# Reading a nanobody's interface with a HigA antitoxin

The target is a HigA family addiction module antitoxin from an unclassified Terasakiella, and the sequence used here may be just one domain of it. The binding site combines hydrophobic and charged residues on helices with a short connecting loop.

Target sequence: MTQDIIRREDLHKIDFSDICDGGTLVPVHPGEIILEDFLKPLDMTPYRLAKELHVPVNRMTAIVNGERAVTVDTGMRLSKFFGTTVEFWLRLQNAYDMSVTKVDLSKITPCNETAIQ

The binder is a nanobody of 124 residues, starting from this sequence: QVQLQESGGGLVQAGESLRLSCAASGGTFRINLMGWFRQAPGKEREFVASILRSGVADYAMDFVKGRFTISRDNSKNTLYLQMNSLKPEDTAVYYCAAGRAALRILSEEGYNYWGQGTQVTVSS

Backbone model:
């Protein structure tokens, strides 16, 4: 787990025993959800999806490969095409970003009334 | 053919919780999309929530945000809807639905199979 996106086919290898049923967000890139849950069942390629969404093909392939984020713009296009909420895509991206983002917080002190005084 | 049967409906007081279940049988390997719809008296049936086989869910934003949780147990072929903080306006017949593909998730047209519905009545 040192460098890469967890693939759907590898989810069964990860211990999620402390994760709540039905409310758990898995740490997969939204591109994998697009490919596995939307495109493959429809026998549709990322190339065709890019055409349908009127976005550059390289943007779509980068998203599907986990190399590029789903922005609000792309999320709105996906939501129209597949008939989801826009929030569906944005939540997926946010959950992924939260799972992979590392920030050194050690130099930040929580705000409190005593410290401000 | 895929068959869906809802259970768990009933009469509850405002503020209480209720958990609906939907058992799926027959050809369930073909089901990627499952969802809940509801129909209040005199109104059209409306989307409540959906969930993919992967566990990824979508919700109707304006009415159910934060109060309802959809889940599924693929090993039992069962769909759930946990409804918390129920309000009288949640009174409706709740329908389980299933679709082969994740397309038009927010509308009835995305779902190929439907249950008979279960009544939920929330009194004030």
């Amino acid at each position: 787990m040192t460098q890469d996106i967890i693939r759907r086919e590898d989810l069964h290898k990860i211990d999620f025993s402390d994760i709540c049923d039905g409310g758990t967000l898995v740490p997969v890139h939204p591109g994998e959800i697009i490919l596995e849950d939307f495109l493959k069942p429809l026998d549709m390629t990322p190339y065709r999806l890019a055409k349908e969404l009127h976005v550059p093909v390289n943007r779509m392939t980068a998203i599907v490969n986990g190399e590029r984020a789903v922005t609000v713009d792309t999320g709105m296009r996906l939501s129209k095409f597949f008939g989801t909420t826009v929030e569906f895509w944005l939540r997926l991206q946010n959950a992924y970003d939260m799972s992979v983002t590392k920030v050194d917080l050690s130099k930040i002190t929580p705000c409190n009334e005593t410290a401000i005084q | 053919q895929v068959q869906l049967q809802e259970s768990g409906g009933g009469l509850v007081q405002a503020g209480e919780s209720l958990r609906l279940s939907c058992a799926a049988s027959g050809g369930t390997f073909r089901i990627n999309l499952m969802g809940w719809f509801r129909q209040a008296p005199g109104k059209e049936r409306e989307f409540v929530a959906s969930i993919l086989r992967s566990g990824v869910a979508d919700y109707a934003m304006d009415f159910v945000k934060g109060r309802f949780t959809i889940s599924r147990d693929n090993s039992k072929n069962t769909l759930y809807l946990q409804m918390n903080s129920l309000k009288p306006e949640d009174t409706a017949v709740y329908y389980c639905a299933a679709g082969r593909a994740a397309l038009r998730i927010l509308s009835e047209e995305g779902y190929n199979y439907w249950g008979q519905g279960t009544q939920v009545t929330v009194s004030s």

Residues are numbered sequentially along each chain, without an antibody numbering scheme. Every structure, and every gain, loss or tie in binding, is a computed estimate rather than a measurement.

At the outset, the binder's CDR1 touches target Asp37, and CDR2 lies against a surface that includes target Ile33, Phe38 and Phe88. CDR3 runs alongside target Phe82 to Thr85. We compare each mutant with the reference, meaning the best design so far.

## CDR3 and the target's Gly83 loop

True or false: relative to the starting design, L106T favors binding? True, by prediction. Binder Leu106 makes a main-chain hydrogen bond with target Gly83 and rests against Gly83, Thr84 and Thr85. Threonine keeps that bond and the Thr84 contact, and its hydroxyl adds a bond to the Gly83 backbone. The binder also shifts, so we cannot simply credit the hydroxyl. This mutant becomes the reference.

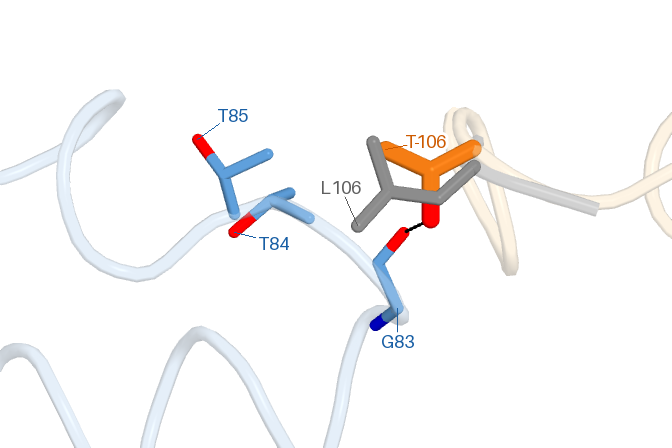
L106T beside target Gly83, Thr84 and Thr85, with the old binder laid onto the new pose, the old side chain gray, the new one orange and target residues blue. Only one of the repeated predictions is pictured each time, with dashes for its possible hydrogen bonds; only those that persist from model to model count as bonds in the text.

What is your best estimate: does I105V strengthen, weaken or preserve binding? It strengthens it, by this calculation. Binder Ile105 touches target Thr84 and pairs its backbone with that of Gly83. Valine does both and, in a shifted pose, also bonds to the backbone of target Phe82, while binder Leu103 gains contact with target Leu42. Perhaps the smaller branched side chain lets the two backbones align more closely. We carry I105V forward with L106T.

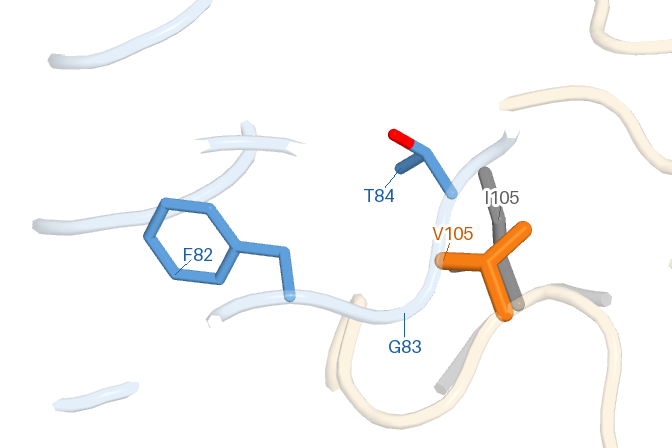
I105V with target Phe82, Gly83 and Thr84.

If we swap in R104G, does the binder hold on any differently? Yes, its predicted hold weakens. Binder Arg104 meets target Phe82 through a main-chain hydrogen bond, which glycine preserves, and binder Asn32 even gains a bond to the backbone of target Asp37. These contacts do not explain the loss, though glycine may leave CDR3 too flexible. Arg104 stays.

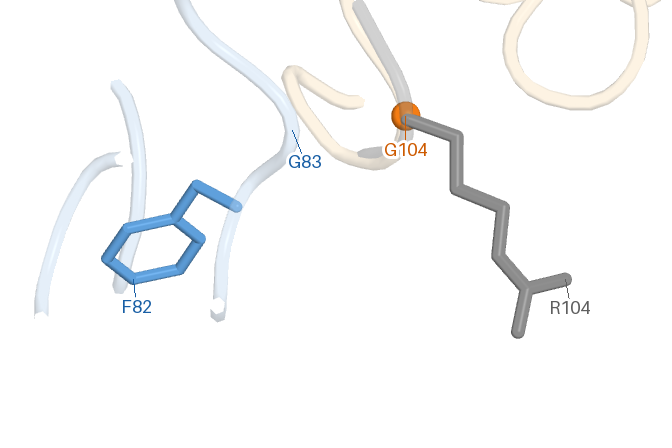
R104G next to target Phe82 and Gly83.

Is complex formation favored or disfavored by R100Y? Strongly disfavored, in the model. Binder Arg100 has no consistent contact with the target, whereas tyrosine reaches target Val28, Ile33 and Leu92. An aromatic ring on hydrophobic residues sounds attractive, but the binder moves and its Leu103 loses target Leu42. The new packing may come at the expense of the overall fit, and we keep arginine.

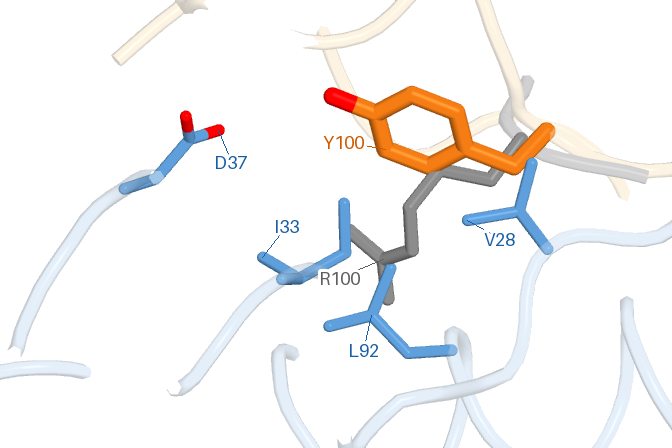
R100Y among target Val28, Ile33, Asp37 and Leu92, with the old binder laid onto the new pose.

Compare R104S with the reference: which binds more tightly? The reference is predicted to. Like glycine, serine keeps the main-chain bond to target Phe82, and binder Asn32 again gains its bond to the backbone of target Asp37. Glycine's flexibility therefore cannot be the whole story. Arginine may contribute through loop shape or overall charge, and it remains in place.

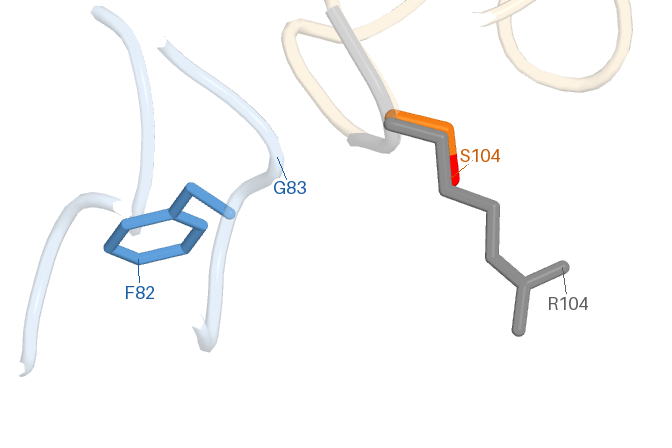
R104S next to target Phe82 and Gly83.

## CDR1 and the Asp37 helix

Would you expect N32E to improve or spoil binding? The prediction is that it improves it. Binder Asn32 leans on target Pro41, and the longer glutamate touches both Pro41 and Asp37, despite bringing two negative charges close together. As the pose adjusts, the backbone of binder Arg53 gains a hydrogen bond to target Asp37, while binder Met61 leaves target Glu87. The gains plausibly outweigh the repulsion. N32E joins the reference.

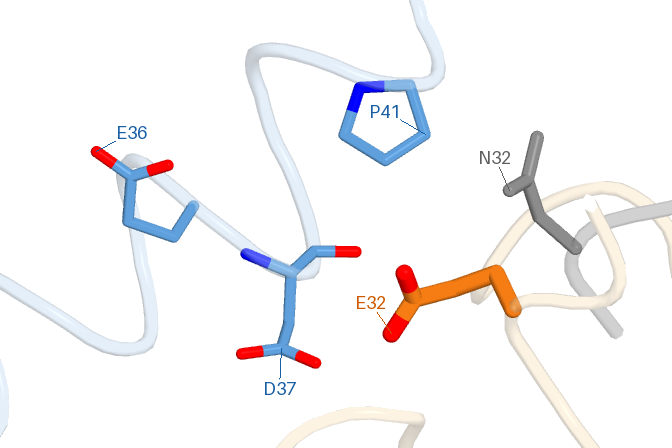
N32E with target Glu36, Asp37 and Pro41.

## CDR2 and the Phe88 patch

True or false: V56A favors binding relative to the reference? False; it is predicted to disfavor binding sharply. Binder Val56 nestles against target Ile33, Phe88 and Leu92, whereas the alanine mutant cannot be placed on the target with confidence. Valine's two extra methyl groups probably cover this hydrophobic patch in a way alanine cannot. We retain Val56.

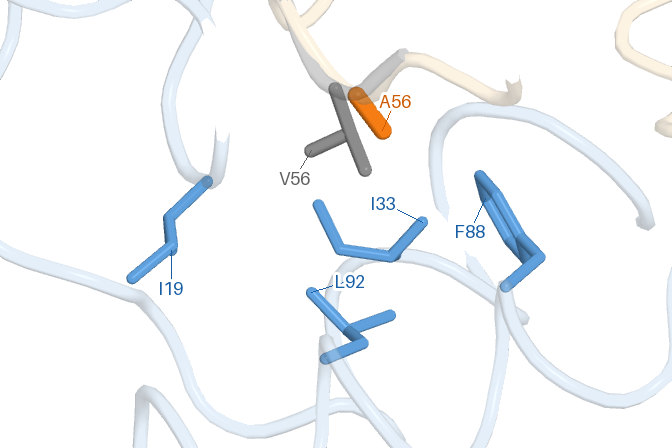
V56A laid onto the earlier design's pose, with target Ile19, Ile33, Phe88 and Leu92.

## CDR3 at binder position 106

Does T106S strengthen, weaken or preserve binding? It weakens it greatly, by the computed estimate. Serine reproduces threonine's hydrogen bonds to target Gly83 and its contact with Thr84. Yet the binder shifts: its Glu32 and Arg53 lose their packing and hydrogen bond, respectively, with target Asp37, and its Leu52 leaves target Phe88. A hydroxyl appears insufficient here, and threonine's methyl group may help seat the whole binder. The reference stands.

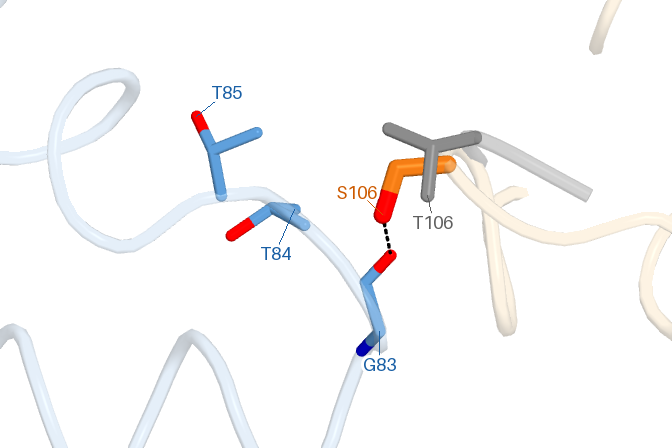
T106S beside target Gly83, Thr84 and Thr85.

If we put in T106M, does the binder's grip change? Not really; it is modelled as about the same. Methionine gives up the hydroxyl's bond to target Gly83 but keeps the main-chain bond, and in a shifted pose it spreads over Gly83, Thr84 and Thr85. Broader packing may repay the lost bond. With no clear gain, threonine stays.

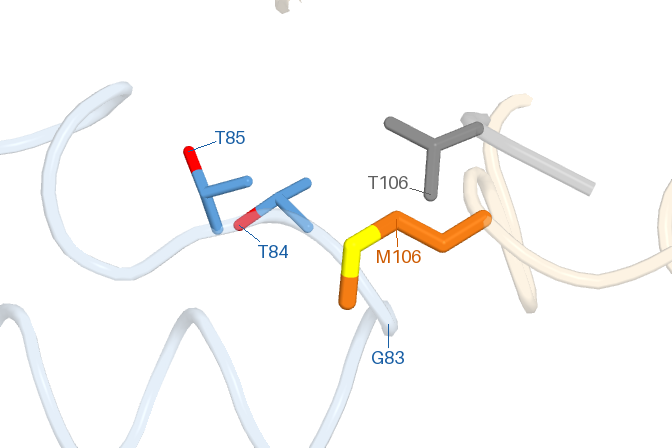
T106M beside target Gly83, Thr84 and Thr85.

Does T106R favor or disfavor formation of the complex? It is predicted to disfavor it. Arginine lies against target Thr84 and Thr85 but makes neither of threonine's bonds to Gly83. The pose changes, binder Asp58 loses its hydrogen bonds to target Thr85, and binder Leu52 parts from target Phe88. The long, charged side chain seems to disturb CDR2 as well as CDR3, and we set it aside.

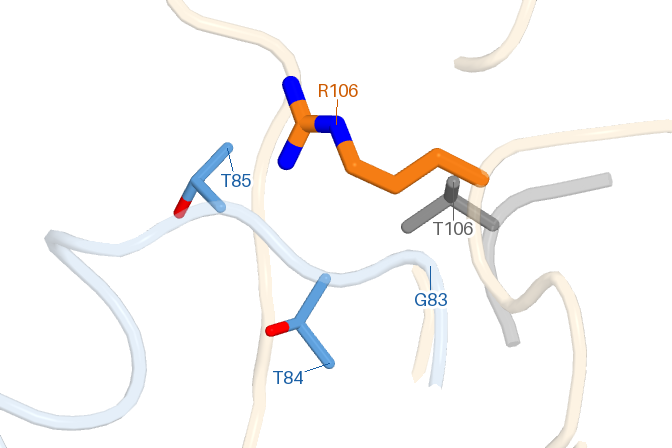
T106R beside target Gly83, Thr84 and Thr85.

Which binds more tightly, T106I or the reference? Neither; their predicted binding looks equivalent. Although the pose shifts, isoleucine keeps the main-chain bond to target Gly83 and the contact with Thr84, without any hydroxyl bond. Taken with serine and methionine, this suggests that suitable shape and bulk matter more than the hydroxyl. We continue with Thr106.

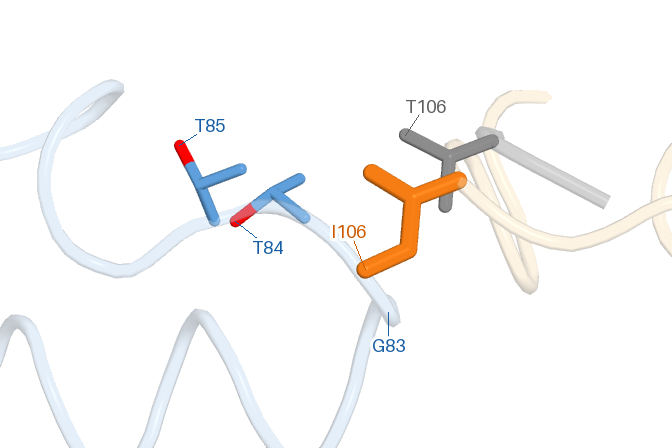
T106I beside target Gly83, Thr84 and Thr85.

## CDR1 at binder position 32

Does E32D tend to improve or spoil binding? It tends to spoil it, according to the model. Binder Glu32 reaches target Asp37 and Pro41, but aspartate touches only Pro41. In the altered pose, the backbones of binder Arg53 and Ser54 lose their bonds to target Asp37, and binder Leu52 loses target Phe88. Since the charge is unchanged, and the similarly short asparagine also trails glutamate, reach is the likely advantage. Glu32 stays.

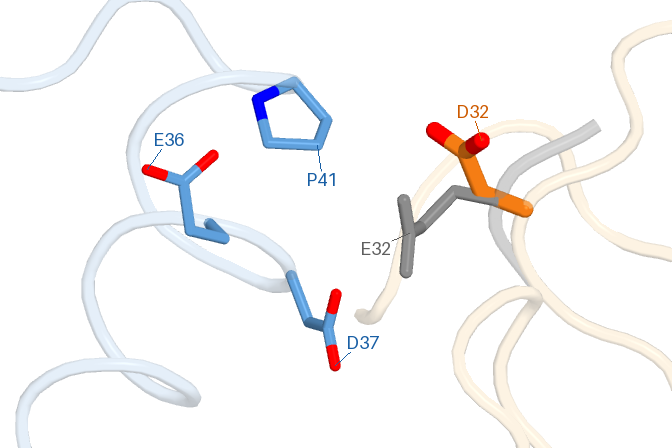
E32D with target Glu36, Asp37 and Pro41.

## Along CDR2

True or false: D58A favors binding? False; predicted binding falls steeply. Binder Asp58 hydrogen-bonds to both the backbone and side chain of target Thr85, touches Thr85 and Phe88, and forms a salt bridge with Arg91. With alanine, no reliable pose emerges. The carboxylate probably acts as a polar anchor that a methyl group cannot replace, so we keep it.

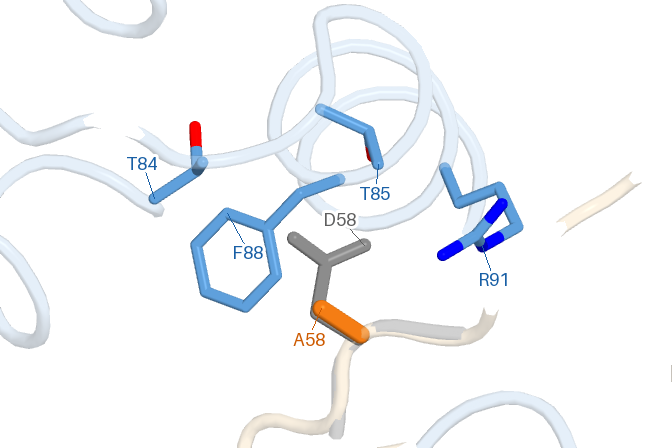
D58A laid onto the earlier design's pose, with target Thr84, Thr85, Phe88 and Arg91.

What would you estimate for L52S: stronger, weaker or unchanged binding? Much weaker, by this prediction. Binder Leu52 sits against target Asp37, Phe38 and Phe88, while the serine mutant's placement is too uncertain for us to read its contacts. A small polar group is presumably a poor substitute for leucine against two aromatic rings. Leu52 remains.

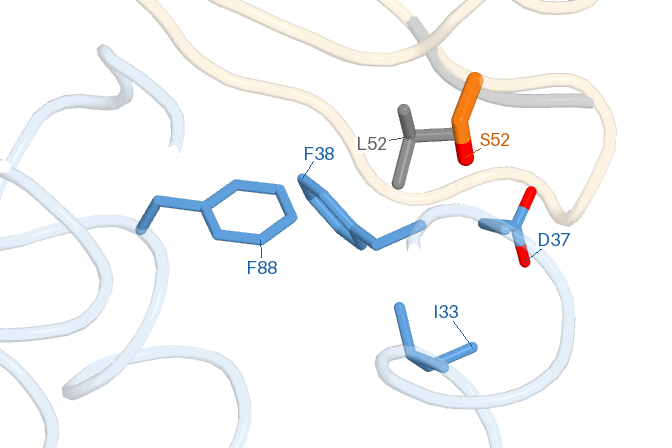
L52S laid onto the earlier design's pose, with target Ile33, Asp37, Phe38 and Phe88.

With S54A swapped in, does the binder hold the target any differently? Not really; the expected hold is much as before. Binder Ser54 bonds to target Asp37 through both its hydroxyl and its backbone. Alanine keeps only the backbone bond, and neighboring Arg53 loses its own bond to that aspartate. These lost bonds may add little, perhaps because water can replace them. The reference is unchanged.

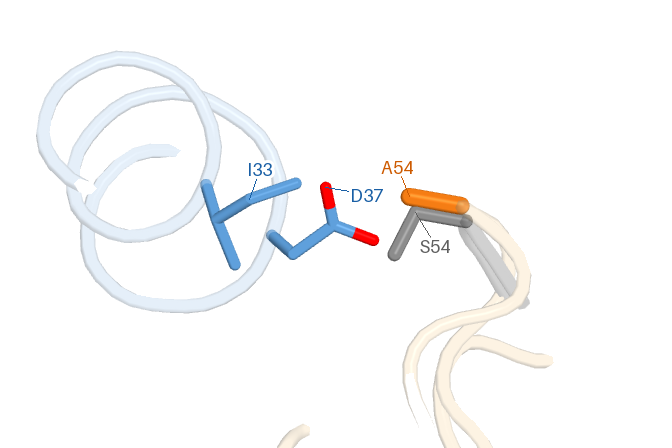
S54A near target Ile33 and Asp37.

Is complex formation favored or disfavored by G55A? Neither; it is computed to be about the same. Binder Gly55 makes no lasting target contact, while alanine touches target Thr2. The pose shifts, and binder Met61 regains target Glu87. Contact with a potentially mobile chain end may be worth little, and the mutation is not carried forward.

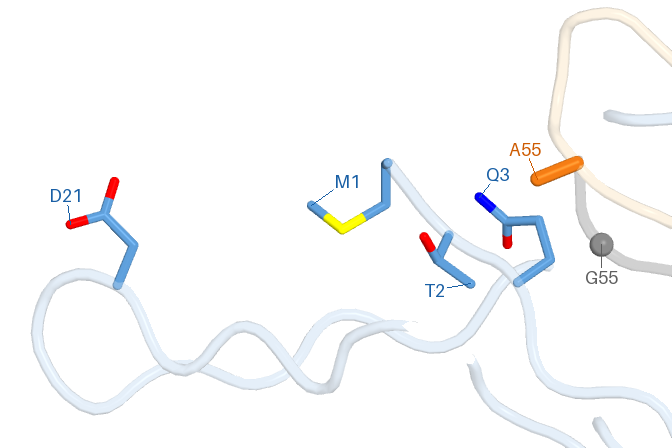
G55A with target Met1, Thr2, Gln3 and Asp21.

## The interface as a whole

The best design carries N32E+I105V+T106 in its loops, that is, the mutations N32E+I105V+L106T. It is predicted to bind far better than the starting nanobody, and its interface is modelled with confidence.

Final sequence: QVQLQESGGGLVQAGESLRLSCAASGGTFRIELMGWFRQAPGKEREFVASILRSGVADYAMDFVKGRFTISRDNSKNTLYLQMNSLKPEDTAVYYCAAGRAALRVTSEEGYNYWGQGTQVTVSS

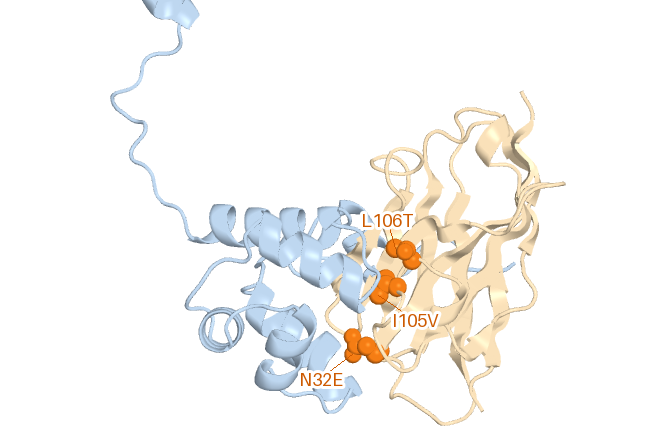
The whole final complex, with the target pale blue, the binder pale orange and side chains that differ from the start as orange spheres.

What, then, does this target want from a binder? In CDR2, the predictions favor hydrophobic side chains at Leu52 and Val56 to cover the patch around target Phe88, and a carboxylate at Asp58 to meet target Thr85 and Arg91. Binder positions 54 and 55 each tolerate alanine. In CDR1, position 32 does best with glutamate's reach toward target Asp37 and Pro41.

In CDR3, they favor backbone pairing with target Phe82 and Gly83, supported by arginine at 104, valine at 105, and threonine, isoleucine or methionine at 106. They argue against shrinking binder residues 52, 56, 58 or 104, against serine or arginine at 106, and against tyrosine at 100, where added contact comes with a much poorer predicted complex.